Side-chain changes in a minibinder against an Arthrobacter dihydrofolate reductase family protein

The target is a dihydrofolate reductase family protein from Arthrobacter, possibly a single domain of it.

Target sequence: MVRTVYYVAASLDGFLIDAQNQPGGMNPGEHSGGSGASLLGDHYREFLGRVGAVAMGAGTYRSFLADTASWPYGRIPVWIFTHHEFPGIPGADITFIRGEVAEFHPDIVYDAGEKDVLLAGGGNIARQFMDDGLIDEMVFTVVPVALGSGRPVLPVGSITKAGVLLDTRSVGGGLVQLHYAFGPGEAFGAEAESAEE

Starting binder, a helical miniprotein of 82 residues: SEKQKTIDSWRKNADKIAKDPKLYEEFEKEVVELLKQYYKIMDESKDEEEKKEAYFGSVEALRVYHAIKRQHRAERELRKKQ

Structure prediction before any mutation:
């Protein structure tokens, strides 16, 4: 079954750290100062081997435009949700979408074939996916710093449905990777009385 | 509508478009222009039904575009193996 996975790193206080292993961003291991960066990089690379399509927002795409050599997806089909006109990246397979994430998600899943969909972020597009129940799993790397401000990793407007912990990993250097599944369950604390009998 | 006829023409000629690099290049330009027309309606129309129809037309155009693009990729890979 094709899964849509939000693979992301954030600070202890929930702000995005650019963890897509992009040269223009800050890698989680740089904050920890240790071997965690190598292990995290290996985990991400292995995950990318299972990715058949990518979805991202305009902000994340702008980061790649600032340093196109950092493009890690090769010819994996990438779907970019934006109201802006952007140039492509040579050698990349990019489709620009103006529309609702739920409208196009089935097409992205089809493009992924037998592999998974990577939701590369940022937080605003991830919120839209979460609001529509389109995130199946989250792989969340906790970077052991507090930023105090920045862009939220998942800026929902109300409490979400609770995730189920699938796994935790200590990846060295103080980095912890959390793996959650999300299902069609109830919003945390809000739907306890929706059963009709 | 004339826009729907254009999309239907792409569907009918999908195989031909996907296989000919020159036709494919022209097709991509046609898609960009058609999407701009739909987006202009979505941005400027005062008729909510017209805006809704333009949105769904743009979605359909993008789906046809991506289907032909996918076939075009497959054709290119086959030629490289020959």
């Amino acid at each position: 079954m094709v899964r849509t996975v939000y693979y992301v790193a954030a600070s202890l206080d929930g702000f995005l750290i650019d963890a897509q292993n992009q040269p223009g961003g800050m890698n989680p291991g740089e904050h920890s100062g240790g071997s965690g960066a190598s292990l995290l990089g290996d985990h991400y690379r292995e995950f990318l081997g299972r990715v058949g399509a990518v979805a991202m927002g305009a902000g994340t795409y702008r980061s790649f435009l600032a340093d196109t050599a950092s493009w890690p997806y090769g010819r994996i089909p990438v779907w970019i949700f934006t109201h802006h006109e952007f140039p492509g990246i040579p050698g990349a397979d990019i489709t620009f979408i103006r529309g609702e994430v739920a409208e196009f998600h089935p097409d992205i899943v089809y493009d992924a074939g037998e592999k998974d969909v990577l939701l590369a972020g940022g937080g605003n597009i991830a919120r839209q996916f979460m609001d529509d129940g389109l995130i199946d799993e989250m792989v969340f790397t906790v970077v052991p710093v507090a930023l105090g401000s920045g862009r939220p990793v998942l800026p929902v407007g109300s409490i979400t449905k609770a995730g189920v912990l699938l796994d935790t990993r200590s990846v060295g250097g103080g980095l912890v990777q959390l793996h959650y599944a999300f299902g069609p369950g109830e919003a945390f604390g809000a739907e306890a009385e929706s059963a009709e009998e | 509508s004339e826009k729907q006829k254009t999309i239907d023409s792409w569907r009918k000629n999908a195989d031909k478009i996907a296989k000919d690099p020159k036709l494919y290049e022209e097709f991509e330009k046609e898609v960009v222009e058609l999407l701009k027309q739909y987006y202009k309606i979505m941005d400027e129309s005062k008729d909510e039904e017209e805006k809704k129809e333009a949105y769904f037309g743009s979605v359909e155009a993008l789906r046809v575009y991506h289907a032909i693009k996918r076939q075009h990729r497959a054709e290119r890979e086959l030629r490289k193996k020959q």

The site on the target spans strand residues W79, D93, I94, T95 and I97, helical residues E103, F104, D107, Y110 and D111, and loops carrying R75, E85 and R98 to E100. The binder faces it mainly with helix 3, assisted by helix 2. Every structure and effect described here is predicted, with no binding measurements involved.

All mutations are in the binder. Each mutant is made from and compared with the parent, meaning the best design so far.

1. H66K changes a helix 3 histidine that lies against target W79 and D111 and hydrogen-bonds to the latter. The modelled interaction gets much stronger, and this mutant becomes the parent. K66 keeps the contact with target W79, forms a salt bridge with target D111, and touches and hydrogen-bonds to target T95. Elsewhere, binder K36 gains a salt bridge with target E85. Lysine probably suits this spot because its long hydrocarbon stem can rest on the tryptophan while its charged tip reaches the aspartate.

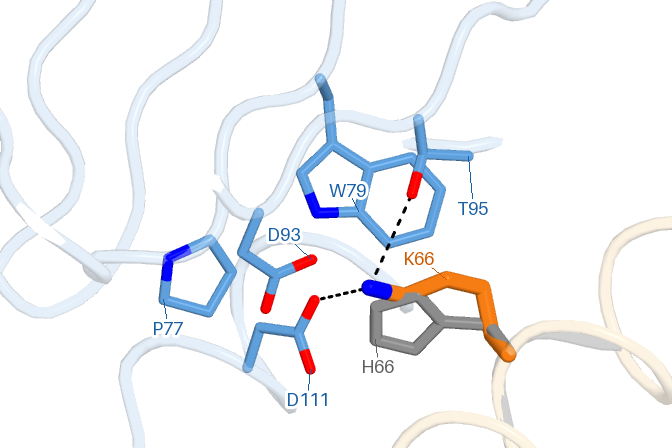
H66K among target P77, W79, D93, T95 and D111, with the old side chain in gray, the new one in orange and target residues in blue. Throughout, dashed lines are the polar contacts of just the one model drawn; some don't hold up in repeat predictions, and the text doesn't count them.

2. T6I/R73N alters a helix 1 threonine with no lasting target contact and a helix 3 arginine that leans on target D93 in a salt bridge. The modelled interaction stays about the same, so the parent is kept. I6 makes no lasting contact either, and N73 only grazes target D93. That salt bridge seems dispensable, although the two mutations could be offsetting each other.

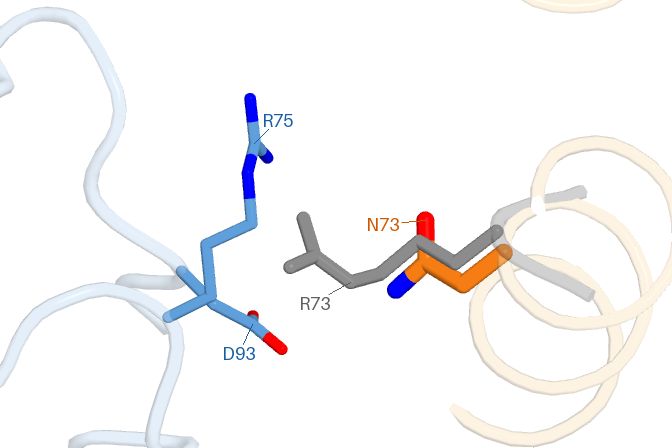
R73N beside target R75 and D93.

3. K36Y replaces the helix 2 lysine that now pairs with target E85. The result is a much weaker modelled interaction, and K36 stays. Y36 rests against target E85 but cannot pair with its charge. A bulky ring may fit poorly beside this loop, though the contacts alone do not explain so large a loss.

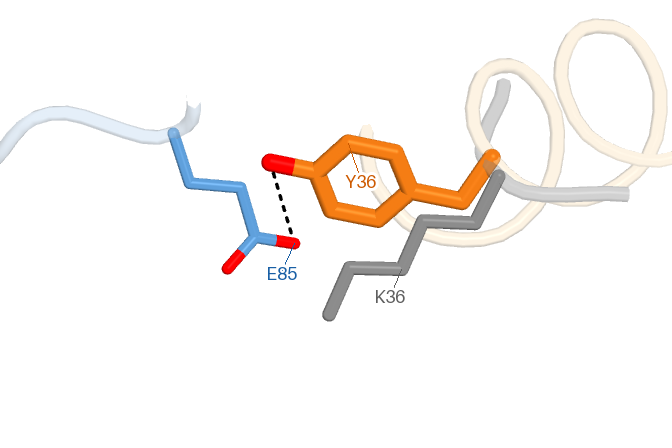
K36Y next to target E85.

4. Y55F/R73Y acts on two distant parts of helix 3. Y55 covers target G99 and hydrogen-bonds to the backbone of target E100, while R73 pairs with target D93. The modelled interaction gets far weaker, and neither mutation is kept. The binder cannot be placed reliably, so its new contacts are unknown. Phenylalanine lacks the hydroxyl for that hydrogen bond, but the new ring at position 73 could equally be responsible.

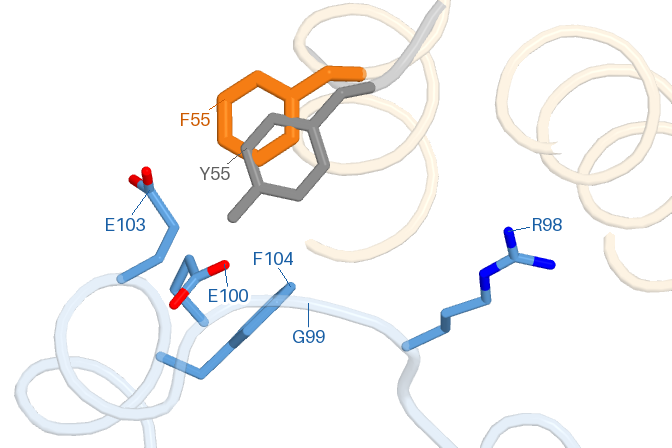
Y55F laid onto the parent's pose, near target R98, G99, E100, E103 and F104.

5. L62F/R70L changes two helix 3 residues: L62 sits against target I97 and F104, and R70 lies along target Y110 while forming a salt bridge with target D111. Here the modelled interaction becomes much weaker, and the parent stands. No dependable binding arrangement emerges. The phenylalanine may crowd the hydrophobic patch, and leucine cannot pair with an aspartate, but the two effects cannot be separated.

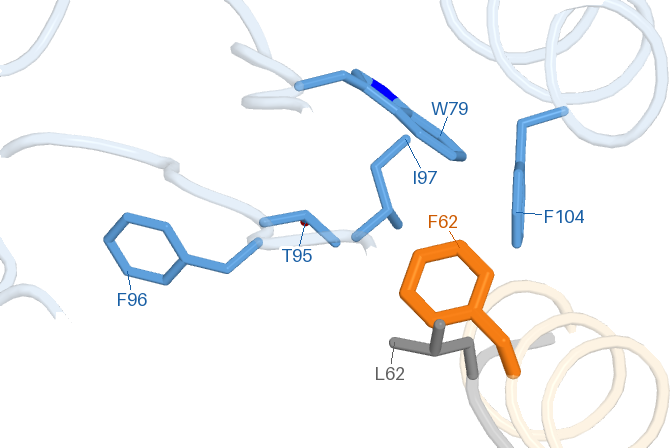
L62F with target W79, T95, F96, I97 and F104.

6. D43E lengthens by one methylene the helix 2 aspartate that forms a salt bridge with target R98. Although the charge is conserved, the modelled interaction gets far weaker, and D43 is retained. The mutant's position on the target is uncertain. One inference is that this ion pair depends on reach and geometry as well as charge.

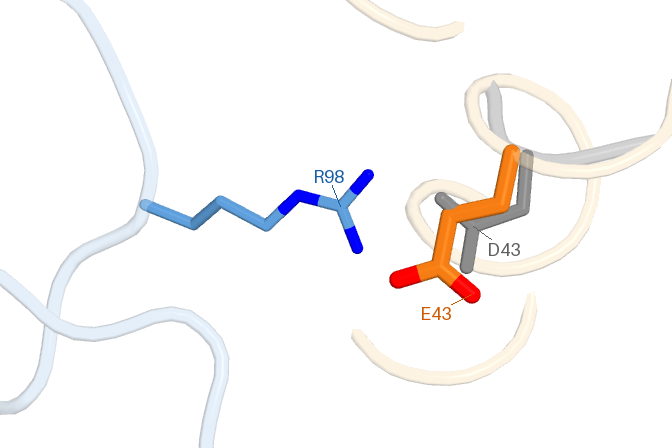
D43E superimposed on the parent's pose, beside target R98.

7. Y55E/L62F replaces both the tyrosine at target G99 and E100 and the leucine at target I97 and F104. A much weaker modelled interaction follows, with no trustworthy pose, and the mutant is dropped. Glutamate would bring negative charge near target E100 and E103, which may repel it. L62F has now appeared in two poor mutants, making it suspect without isolating it.

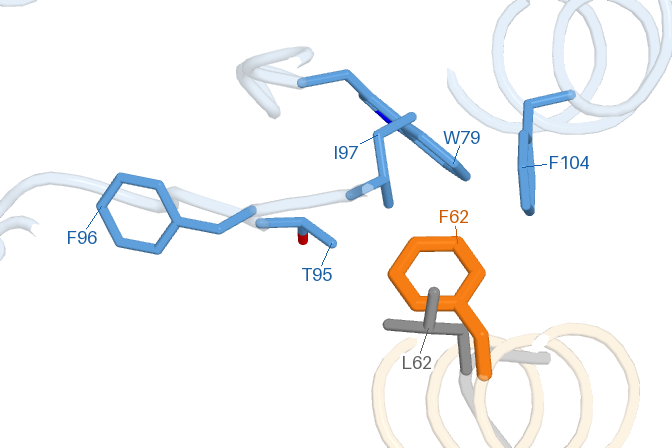
L62F facing target I97 and F104, with W79, T95 and F96 also drawn.

8. Y55R puts a long cation in place of the ring that meets target G99 and E100. The modelled interaction gets weaker, so Y55 remains. R55 gives up those loop contacts for a salt bridge with target E103, and binder R63 loses its own bridge to that glutamate. The new ion pair thus only replaces an existing one, and a flexible chain may suit this position less well than a ring.

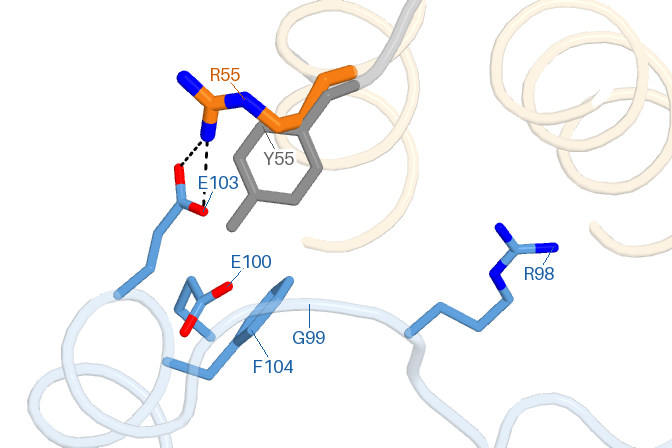
Y55R near target R98, G99, E100, E103 and F104.

9. V59L adds a carbon to the helix 3 valine nestled against target E103 and F104. This makes the modelled interaction much weaker, and the parent is unchanged. Without a reliable pose, no new contacts can be assigned. The likeliest reading is that the space fits a short, branched side chain and leucine reaches too far.

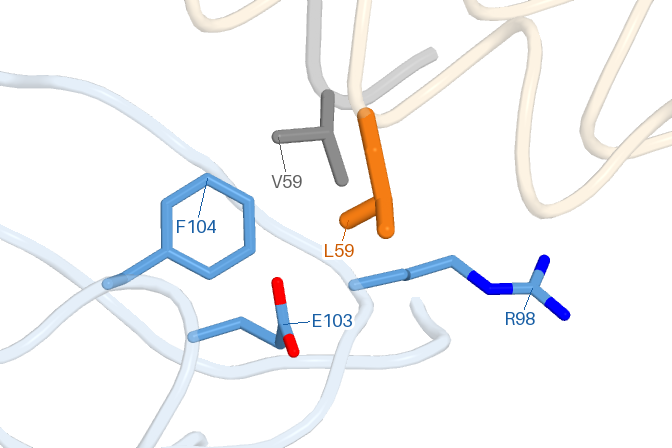
V59L with target R98, E103 and F104.

10. L62I exchanges the leucine on target I97 and F104 for its isomer. The modelled interaction gets stronger, and I62 joins K66 in the parent. I62 touches the same two target residues, so the contacts do not explain the gain. Branching closer to the backbone may match the patch better without adding volume.

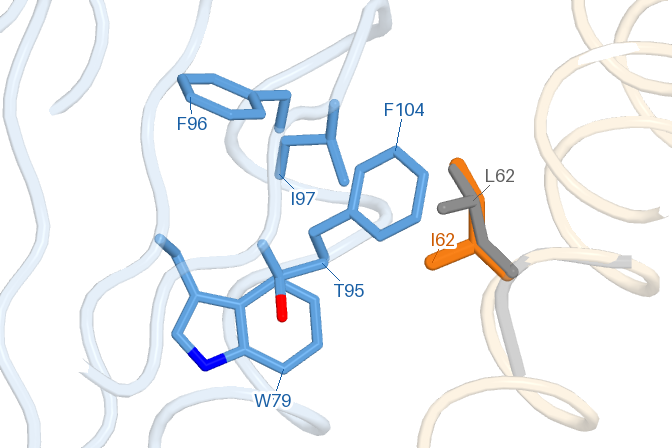
L62I among target W79, T95, F96, I97 and F104.

11. D43L/I62F changes the aspartate paired with target R98 and the isoleucine on target I97 and F104. The modelled interaction is far weaker, and both mutations are discarded. The binder has no well-defined placement. Leucine cannot make the salt bridge, and phenylalanine may again be too large; either could account for the loss.

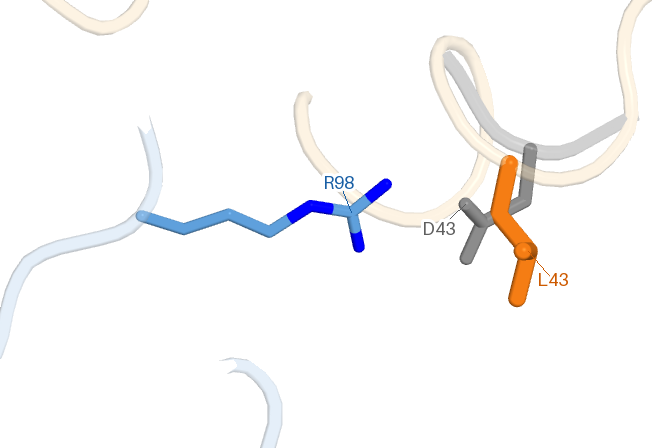
D43L laid onto the parent's pose, next to target R98.

12. Y55H substitutes a smaller ring for the tyrosine that contacts target G99 and E100. The modelled interaction is essentially unchanged, and the parent keeps Y55. H55 instead touches and hydrogen-bonds to target E103, which loses its contact with binder V59 and its salt bridge with binder R63. Gains and losses appear to balance. Since Y55R also broke that bridge, its loss alone is unlikely to explain why arginine fared worse.

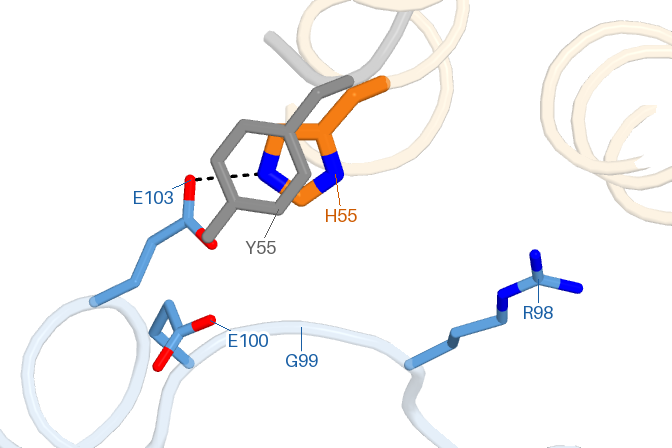
Y55H beside target R98, G99, E100 and E103.

13. K69L/R73I makes two helix 3 cations hydrophobic. Both form salt bridges with target D93, and K69 also hydrogen-bonds to the backbone of target I94. The modelled interaction gets much weaker, no credible pose is found, and the parent stays. Because R73N was tolerated, suspicion falls on losing K69, or on removing both partners of the aspartate at once.

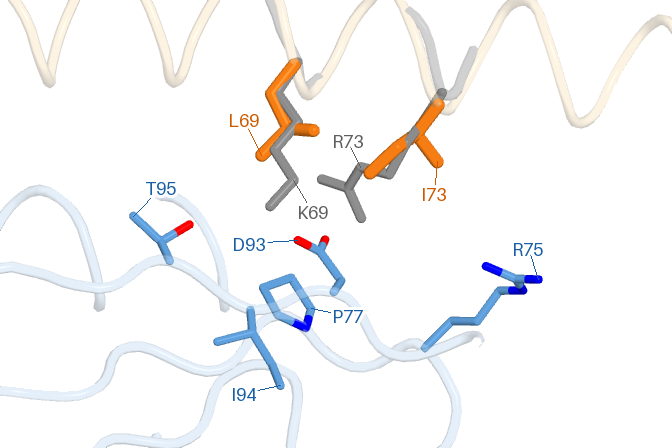
K69L/R73I superimposed on the parent's pose, with target R75, P77, D93, I94 and T95.

14. D43W puts the largest side chain where aspartate pairs with target R98. The mutant is set aside with a far weaker modelled interaction and an uncertain pose. Every replacement tried at position 43 has accompanied a large loss, suggesting a need for a short, acidic side chain.

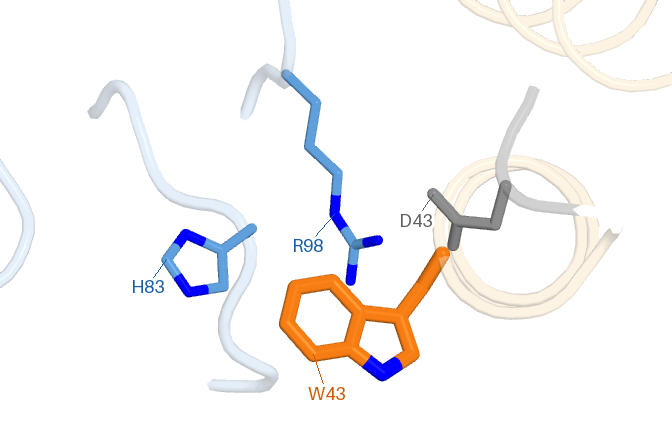
D43W near target H83 and R98.

15. F56K/R76E changes two helix 3 residues: F56 just brushes target E103, and R76 has no persistent target contact in the parent. The modelled interaction grows stronger, and both mutations are carried forward. K56 makes no lasting contact, whereas E76 forms a salt bridge with target R75. Placing an acid opposite that arginine is the more visible explanation, but F56K may contribute too.

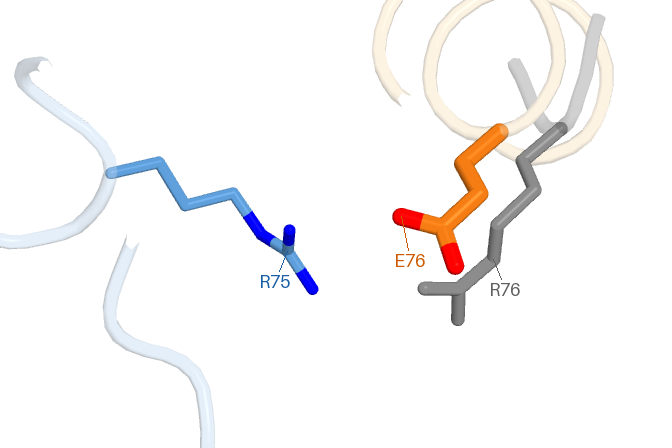
R76E with target R75.

16. K36E reverses the charge of a lysine that, in the current parent, only skims target E85. The modelled interaction holds about level, and K36 is kept. E36 sits near target E85, like charge against like, at little apparent cost. Charge pairing here therefore seems unimportant in this parent, and the earlier K36Y loss may owe more to bulk.

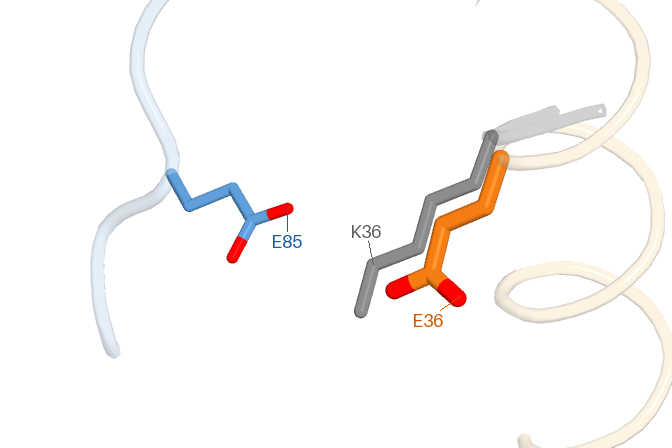
K36E beside target E85.

17. R70V/R73T shortens two arginines. R70 lies on target Y110 and pairs with target D111, while R73 now rests on target D93 and hydrogen-bonds to the backbone of target A92, close to the like-charged target R75. The modelled interaction gets much weaker, and the mutant is dropped. V70 has no lasting contact, T73 scarcely reaches target R75, and binder E76 loses its salt bridge. Both mutants lacking R70 fare badly, which points to that residue, though neither changes it alone.

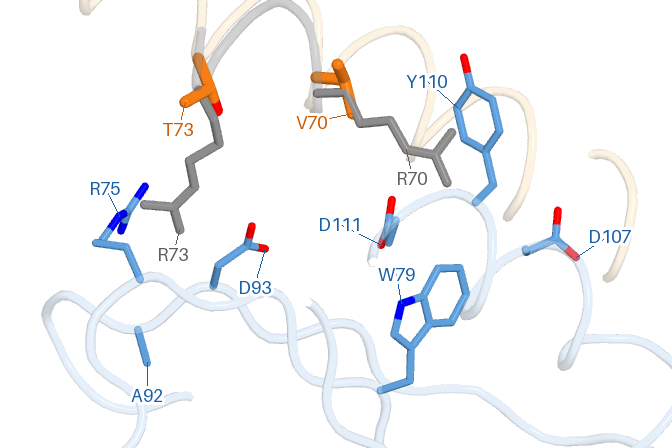
R70V/R73T with target R75, W79, A92, D93, D107, Y110 and D111.

18. R73Q neutralizes the arginine that contacts target A92 and D93 near target R75. The modelled interaction hardly changes, so the parent stands. Q73 hydrogen-bonds to target D93, while binder Y65 and K69 lose their contacts with target T95. The new bond and the relief of repulsion may offset those losses.

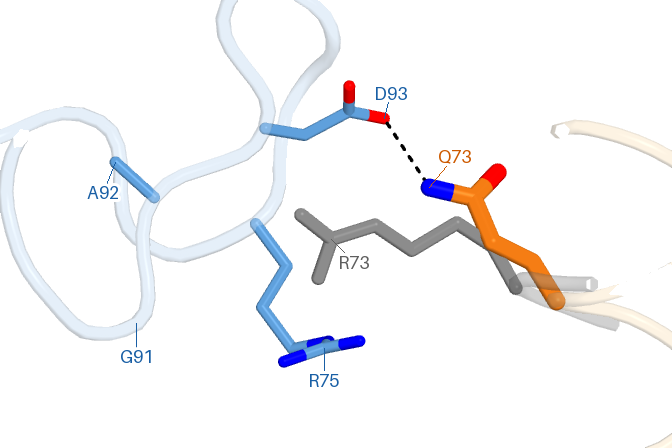
R73Q among target R75, G91, A92 and D93.

The best design overall is mutant 15, which carries F56K/L62I/H66K/R76E. Its modelled interaction is much stronger than that of the starting binder, and its interface is predicted with confidence.

Final sequence: SEKQKTIDSWRKNADKIAKDPKLYEEFEKEVVELLKQYYKIMDESKDEEEKKEAYKGSVEAIRVYKAIKRQHRAEEELRKKQ

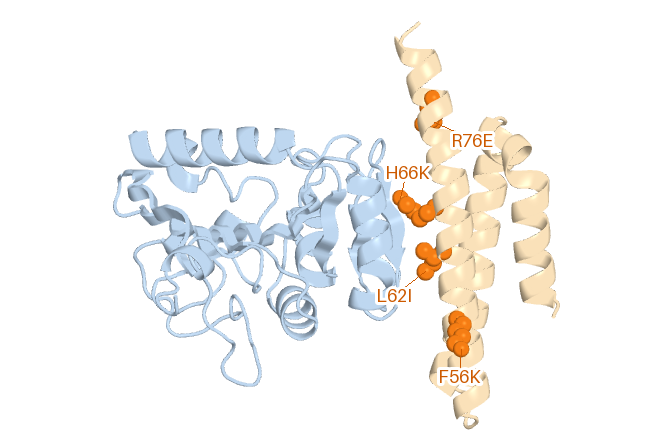
The whole final complex, with the target in pale blue, the binder in pale orange and the side chains that differ from the start as orange spheres.

The predictions favor a closely fitted hydrophobic center surrounded by matched charges. At the center, binder V59 and I62 cover target F104, with I62 also meeting target I97, and both positions appear to want compact, branched side chains. Lysine at binder position 66 gives the largest predicted gain, lying on target W79 and T95 and pairing with target D111. Binder R63, K69 and R70 supply further long cations for target E103, D107, D93 and D111, although R63 was never varied and the other two changed only in double mutants. Acids face the target's arginines, with binder D43 at target R98 and binder E76 at target R75.

Binder position 55 does best with tyrosine or histidine, and position 73 accepts arginine or a polar amide. The predictions disfavor extra bulk at binder position 59 and probably 62, tyrosine at 36, hydrophobic replacements for the cations at 69 and 70, and replacing D43, even with glutamate.